User: The target is an AlpA family transcriptional regulator from Pseudomonadota: MKQAVAEELARRQERRNARPTGTAQYLGVSLATLWRWHAERPDFPRARKIGPRATVWDLNEIDAWLNAQEQ

The starting nanobody, numbered sequentially along its chain, is: QVQLVESGGGMVQPGGSLRLSCAASGFTLSRGSLSWVRRAPGKGPEWVSTIDGFRGTTSYADSVKGRFTISRDNAKNTLYLQMNSLKPEDTALYYCARLIPDLGGGYKVHWGQGTQVTVSS

Folding the sequences together gives this model.
Amino acid sequence: MKQAVAEELARRQERRNARPTGTAQYLGVSLATLWRWHAERPDFPRARKIGPRATVWDLNEIDAWLNAQEQ
Amino acid sequence: QVQLVESGGGMVQPGGSLRLSCAASGFTLSRGSLSWVRRAPGKGPEWVSTIDGFRGTTSYADSVKGRFTISRDNAKNTLYLQMNSLKPEDTALYYCARLIPDLGGGYKVHWGQGTQVTVSS
Repeated sequence: MKQAVAEELARRQERRNARPTGTAQYLGVSLATLWRWHAERPDFPRARKIGPRATVWDLNEIDAWLNAQEQ
Repeated sequence: QVQLVESGGGMVQPGGSLRLSCAASGFTLSRGSLSWVRRAPGKGPEWVSTIDGFRGTTSYADSVKGRFTISRDNAKNTLYLQMNSLKPEDTALYYCARLIPDLGGGYKVHWGQGTQVTVSS
């Protein structure tokens, strides 16, 4: 029951990729801090290239990382 | 610590209106997506509407498009569902649901207890 609902809701969820500036804004940090965390924290979500000059984070992974920090 | 509390349900006649509320605590509405899901008697859960917490983009099931409006008030950390032109088939227990991503790519769902909407003549 709960798993089927989670899958249905996930299918309805908007694609949640954000470029570096959008990701920093989402986290409430500077762009410099975002890249510093990416470089220095092995557990921080990896940025992905989706094109030659298009690097994004999956905000679902960002939320999962944030949720892990809170407890 | 995360809580979702639905309210605003009741009994209305066909064609009537109700506004449901979902008060959130333990997280901010700008993170993730929030949905309304309903369960009619004897049936499984049915997705109704979703609002993306980051961009505010909305979507609706075909059965409610044009009649229902999802919205949020970030200052009050509250999600709403305005329901107009209600029909007997809208009778259900309505839940506010939050999709929680897990490490490793999975999801959990947080629900409230639900608020009952009954549409009958």

Expert: All structures and binding outcomes here are computed predictions, not measurements.

User: What happens when the binder changes S to E at position 35, R to S at 55 and V to Y at 109?

Expert: Computed binding goes down. Neither this variant nor the starting design can be placed reliably on the target, so contacts cannot explain why. The start remains the parent, the design on which new replacements are made.

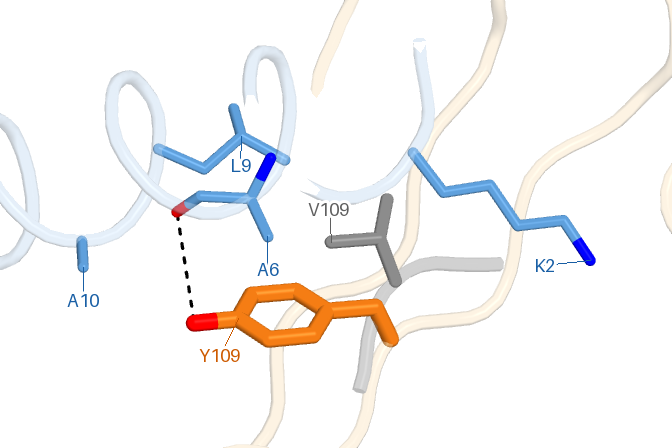
V to Y at position 109, with the old side chain gray, the new one orange and target K2, A6, L9 and A10 blue. These views use one predicted model apiece and draw its polar contacts as dashes; the discussion ignores those that don't recur across predictions.

User: And S to F at position 30, G to Y at 32 and L to W at 99?

Expert: This variant ranks lower. With three added aromatics in the binding loops CDR1 and CDR3, its placement stays uncertain.

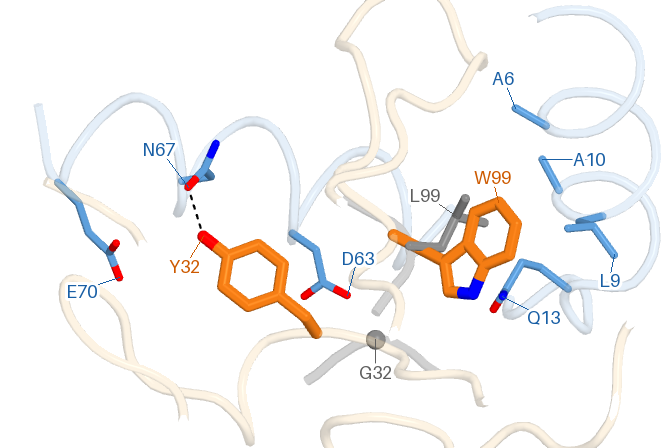
L to W at position 99 and G to Y at 32, with target L9, Q13 and N67.

User: What about R to S at position 31, S to I at 35 and D to R at 102?

Expert: The predicted effect is negative, again without dependable contacts to interpret.

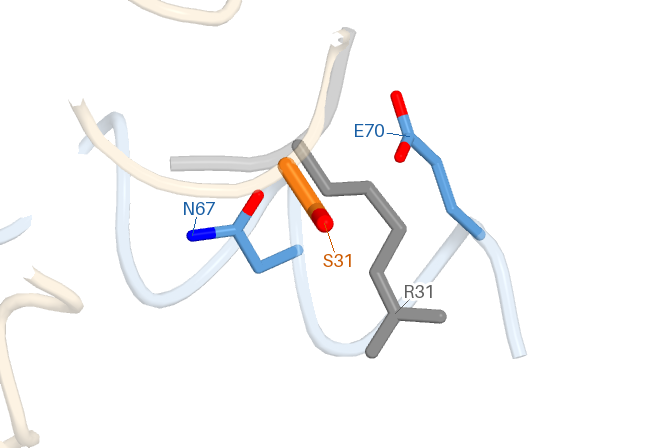
R to S at position 31, with the old binder overlaid on the new pose, and target N67 and E70.

User: How about T to V at position 50, I to V at 100 and Y to G at 107?

Expert: Computed binding is about unchanged. The interface remains unresolved, and the parent stays.

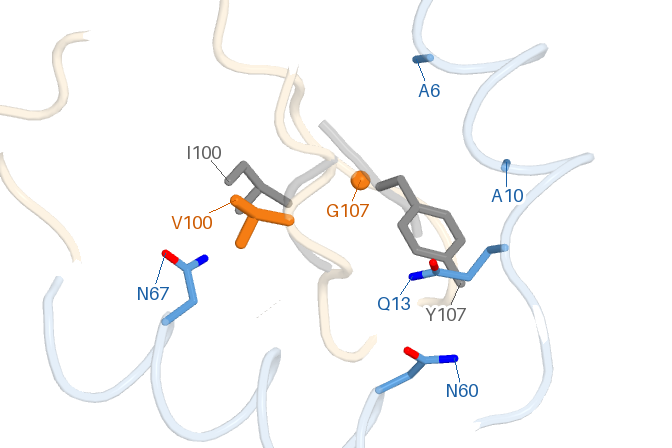
Y to G at position 107 and I to V at 100, with target A6, A10 and N67.

User: What do I to Q at position 100 and P to R at 101 do?

Expert: Computed binding goes up, and both CDR3 replacements carry forward. A defined interface appears, with Q100 resting against target N67. R101 hydrogen-bonds to target Q13 and the A10 backbone, lies against target N60 and A64, and bonds through its own backbone to target N67. Arginine offers reach and hydrogen-bond donors that proline lacks, which may help, though its effect is not separated from glutamine's.

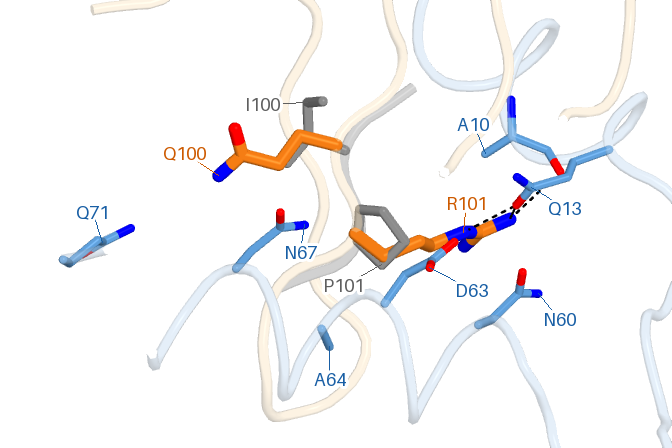
P to R at position 101 and I to Q at 100, with target A10, Q13, N60, A64 and N67.

User: And S to R at position 30, R to L at 101 and K to E at 108?

Expert: The variant is predicted to bind worse, and its placement becomes uncertain. In the parent, S30 only grazes target Y26 and K108 has no consistent partner, so the likeliest cause is that leucine cannot supply R101's side-chain hydrogen bonds.

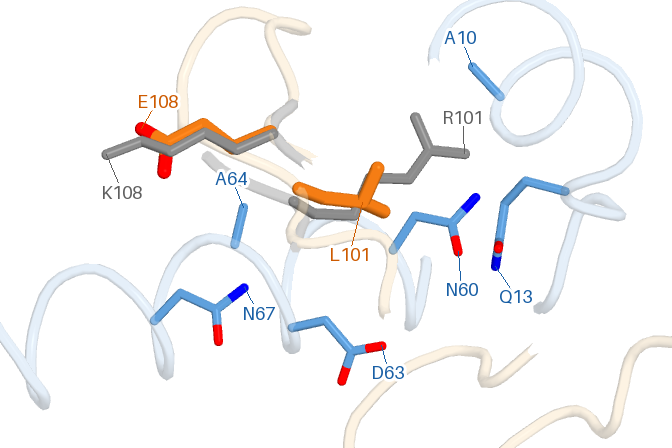
R to L at position 101 and K to E at 108, with target A10, Q13 and N60.

User: What about L to I at position 103 and Y to P at 107?

Expert: It ranks lower. The parent's L103 sits against target A64 and A68, and its Y107 against target A6, E7 and A10. Reshaping both helix contacts may disturb CDR3, but there is no reliable new pose to confirm that.

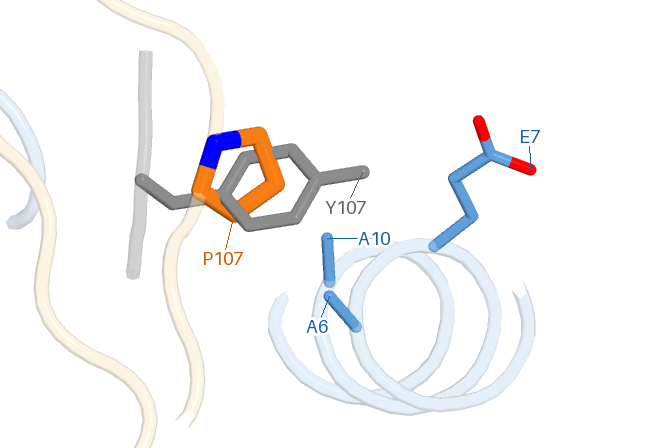
Y to P at position 107, with target A6, E7 and A10.

User: How do R to V at position 31, D to N at 102 and L to I at 103 fare?

Expert: The predicted effect is positive, making this the parent. In CDR1, V31 keeps arginine's contact with target L66 and adds target Y26, plausibly a good hydrophobic match. N102 only brushes target A64, as aspartate does, while I103 keeps target A64 but loses A68. Binder R101 also gains contact with target D63. No replacement can take sole credit.

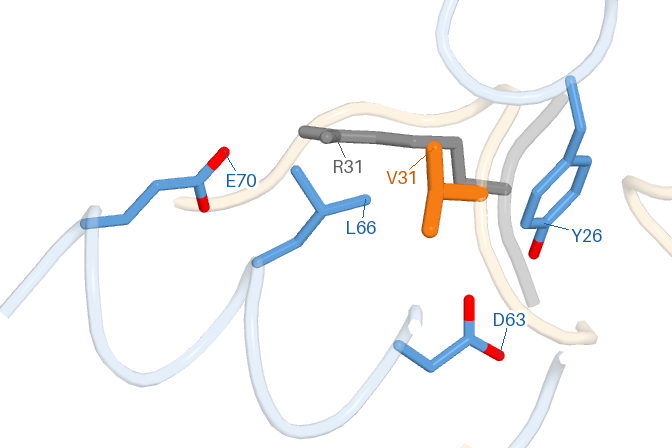
R to V at position 31, with target Y26 and L66.

User: And F to Y at position 54, R to N at 101 and N to H at 102?

Expert: Computed binding goes down sharply, leaving no trustworthy pose. Tyrosine adds a hydroxyl where F54 meets target A18, Y26 and L59, and asparagine is probably too short to span R101's partners. Either could contribute, as could the histidine.

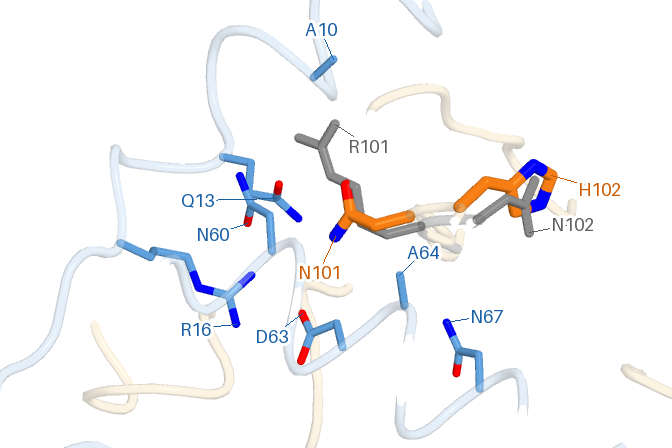
R to N at position 101 and N to H at 102, with target Q13, N60 and A64.

User: What about S to H at position 33, G to V at 53 and N to H at 102?

Expert: This ranks far lower and cannot be placed with confidence. The parent's residues only skim target Q13, Y26 and A64, respectively, so their contacts do little to explain the drop.

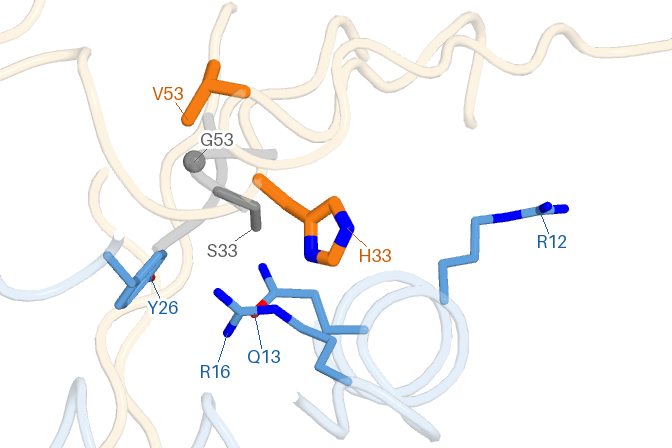
S to H at position 33 and G to V at 53, with target Q13 and Y26.

User: What comes of S to T at position 35, F to I at 54 and Y to I at 107?

Expert: The variant is predicted to bind far worse, with no clear pose. It removes two rings, F54 against target A18, Y26 and L59, and Y107 against target A6 and A10, and it alters S35 beside target L9. Branched isoleucine may be a poor substitute for F54's flat surface.

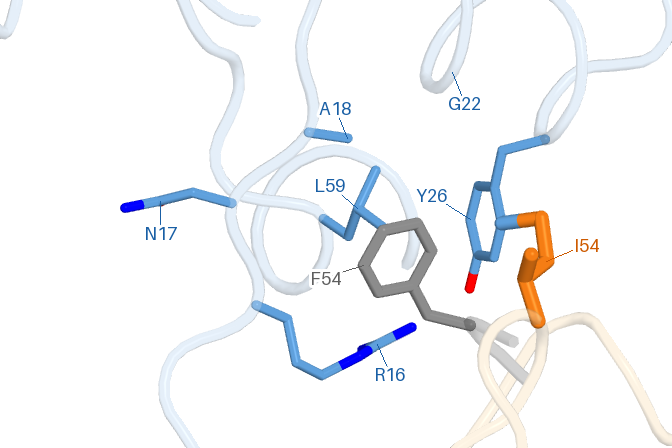
F to I at position 54, with target A18, Y26 and L59.

User: And S to T at position 33, G to F at 53 and Q to L at 100?

Expert: Computed binding goes up, and all three enter the parent. T33 nestles against target Q13 and hydrogen-bonds to it, where serine hardly reaches; its methyl may help orient the hydroxyl. F53, like glycine, only grazes target Y26, and L100 keeps the contact with target N67. Packing also shifts elsewhere, with target L9 gaining binder L99 and losing binder W47, so the credit is uncertain.

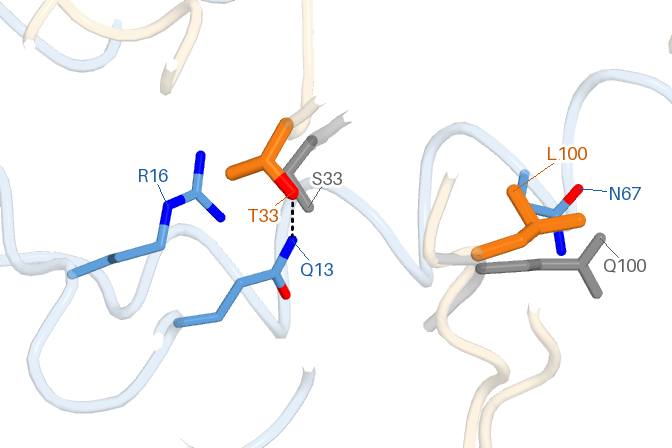
S to T at position 33 and Q to L at 100, with target Q13, R16 and N67.

User: How about D to S at position 52 and Y to K at 107?

Expert: The predicted effect is strongly negative. In CDR2, D52 forms a salt bridge with target R16, whereas serine has no steady partner. K107 gains a salt bridge with target E7 but leaves target A6, and R101 loses its bond to the target A10 backbone. The new charge pair apparently cannot offset these losses.

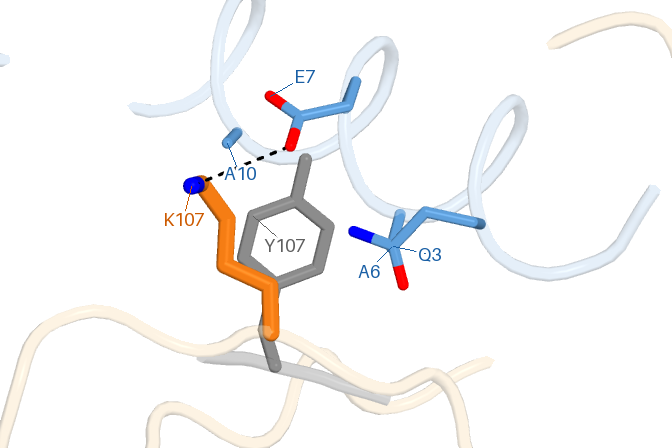
Y to K at position 107, with target A6, E7 and A10.

User: What about F to L at position 54 and I to F at 103?

Expert: It ranks far lower, and the pose becomes unreliable. Leucine may cover target A18, G22, Y26 and L59 less well than F54, or a ring at 103 may crowd target A64. Keeping both positions hydrophobic seems insufficient.

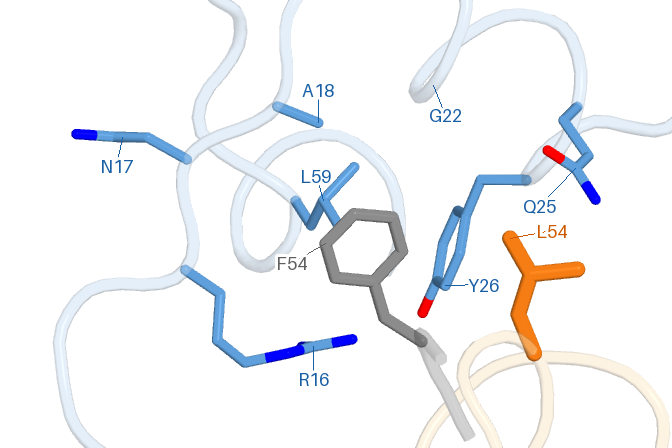
F to L at position 54, with target A18, G22, Y26 and L59.

User: And L to Q at position 100 with Y to P at 107?

Expert: This variant is predicted to bind better and becomes the parent. The restored Q100 still meets target N67, and compact P107 preserves tyrosine's contacts with target A6 and A10. Binder W47 regains target L9. R101 regains target D63 and trades its bonds to target Q13 and the A10 backbone for one to the Q13 backbone. The same proline appears in an earlier, lower-ranked variant, so its value probably depends on the surrounding sequence.

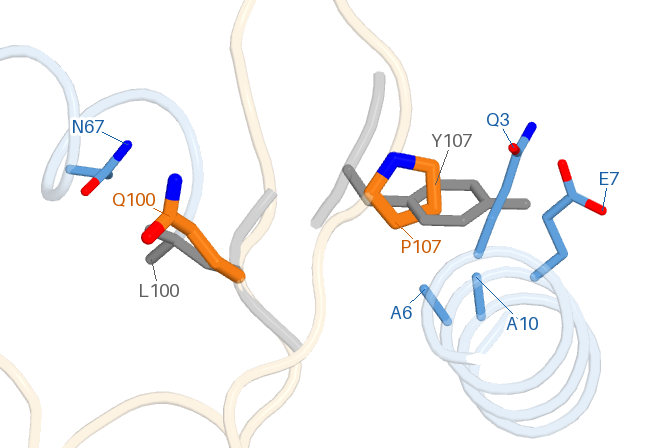
Y to P at position 107 and L to Q at 100, with target A6, A10 and N67.

User: What do L to I at position 29, R to S at 101 and P to Y at 107 do?

Expert: Computed binding goes down steeply, with no dependable pose. L29 has no stable target contact, and earlier parents accommodate Y107. Suspicion therefore falls on serine, which is too short to bridge target Q13 and N60 as R101 does.

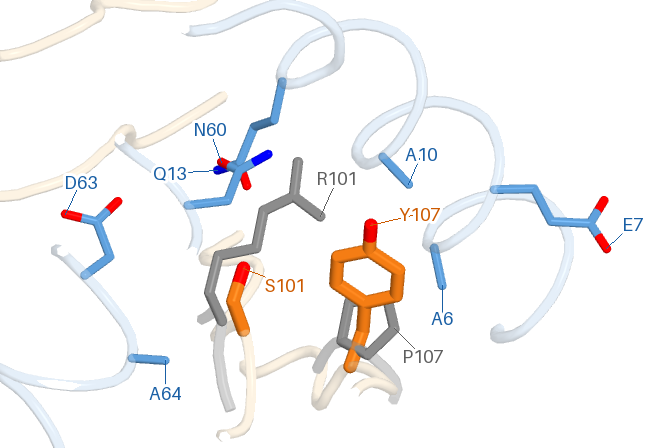
R to S at position 101 and P to Y at 107, with target A6, A10, Q13 and N60.

User: How about F to Y at position 54 and Q to Y at 100?

Expert: The variant ranks far lower. Y54 keeps target A18, Y26 and L59 but exchanges G22 for R16, while Y100 retains only a glancing contact with target N67. R101 loses target A10 and its bond to the Q13 backbone. Although binder R98 gains a salt bridge with target E70, the tyrosines seem to unsettle the fit.

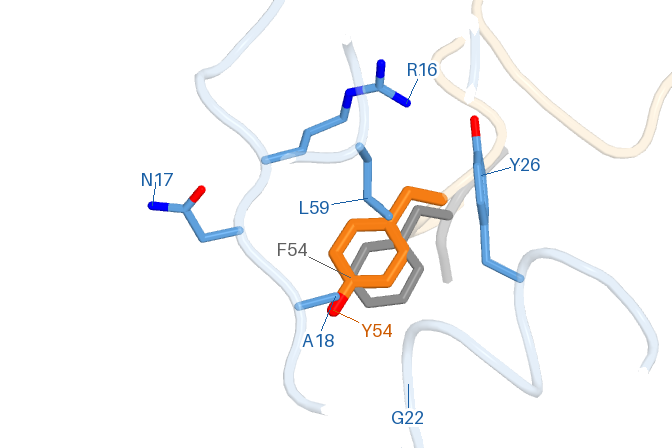
F to Y at position 54, with target R16, A18, G22, Y26 and L59.

User: And R to S at position 55 with R to K at 101?

Expert: It is predicted to bind far worse, and its placement is unclear. R55 has no regular partner in the parent, which points to position 101. Lysine keeps the charge, so arginine's flat group of hydrogen-bond donors is probably what matters.

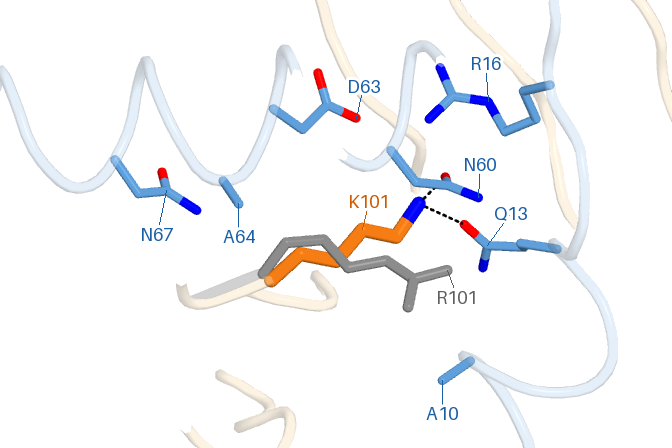
R to K at position 101, with target Q13, N60 and D63.

User: What about D to E at position 52 and K to Y at 108?

Expert: The predicted effect is large and negative. E52 keeps the salt bridge with target R16, and Y108 hydrogen-bonds to target K2, whereas lysine merely brushes target A6. However, V31 loses target L66, and F54 leaves target A18 and L59 while gaining Q25. The longer acid or the new ring may pull the binder off this hydrophobic patch.

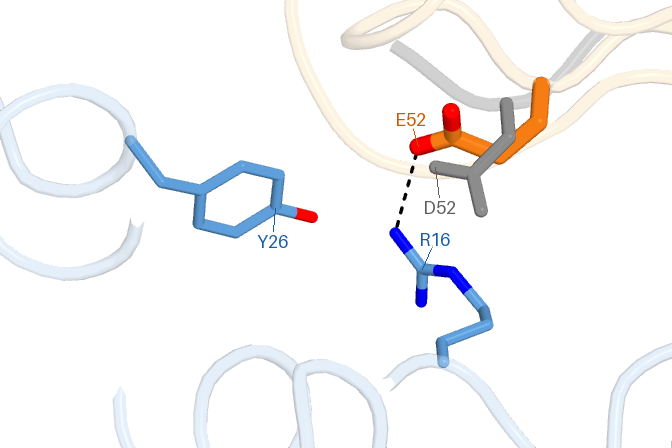
D to E at position 52, with target R16 and Y26.

User: Which design ranks highest overall, and what does this target want from a binder?

Expert: The current parent, carrying V31, T33, F53, Q100, R101, N102, I103 and P107, ranks far higher than the start and has a confidently modelled interface: QVQLVESGGGMVQPGGSLRLSCAASGFTLSVGTLSWVRRAPGKGPEWVSTIDFFRGTTSYADSVKGRFTISRDNAKNTLYLQMNSLKPEDTALYYCARLQRNIGGGPKVHWGQGTQVTVSS

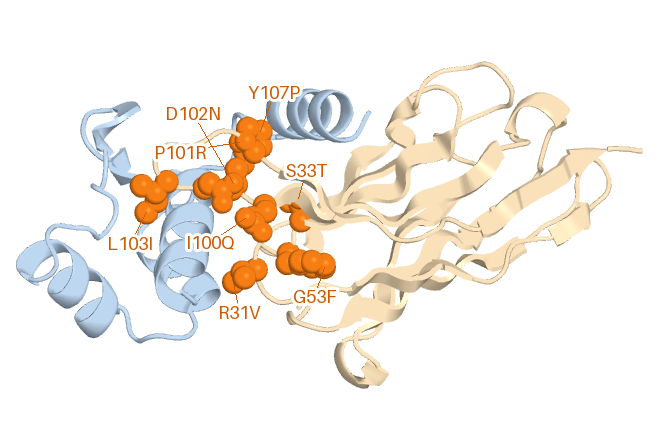
The whole final complex, with the target pale blue, the binder pale orange and side chains that differ from the start as orange spheres.

The predictions favor arginine at binder position 101 to bridge the target helices bearing Q13 and N60, phenylalanine at 54 against target A18, G22, Y26 and L59, and a short acid at 52 paired with target R16. Around these, they favor hydrophobic V31 on target Y26 and L66, T33 bonding to target Q13, and the amides Q100 and N102 at target N67. Nonpolar I103 meets target A64 and W65, while L99 and P107 cover target A6 and A10. Framework residues, including P45, W47 and W111, lie along the target's N-terminal stretch.

They argue against replacing R101 or F54, even with similar residues, and against removing or lengthening the acid at 52. A new salt bridge or hydrogen bond seems a poor trade for disrupting these contacts. Because every variant combines replacements, each single-position preference remains an inference.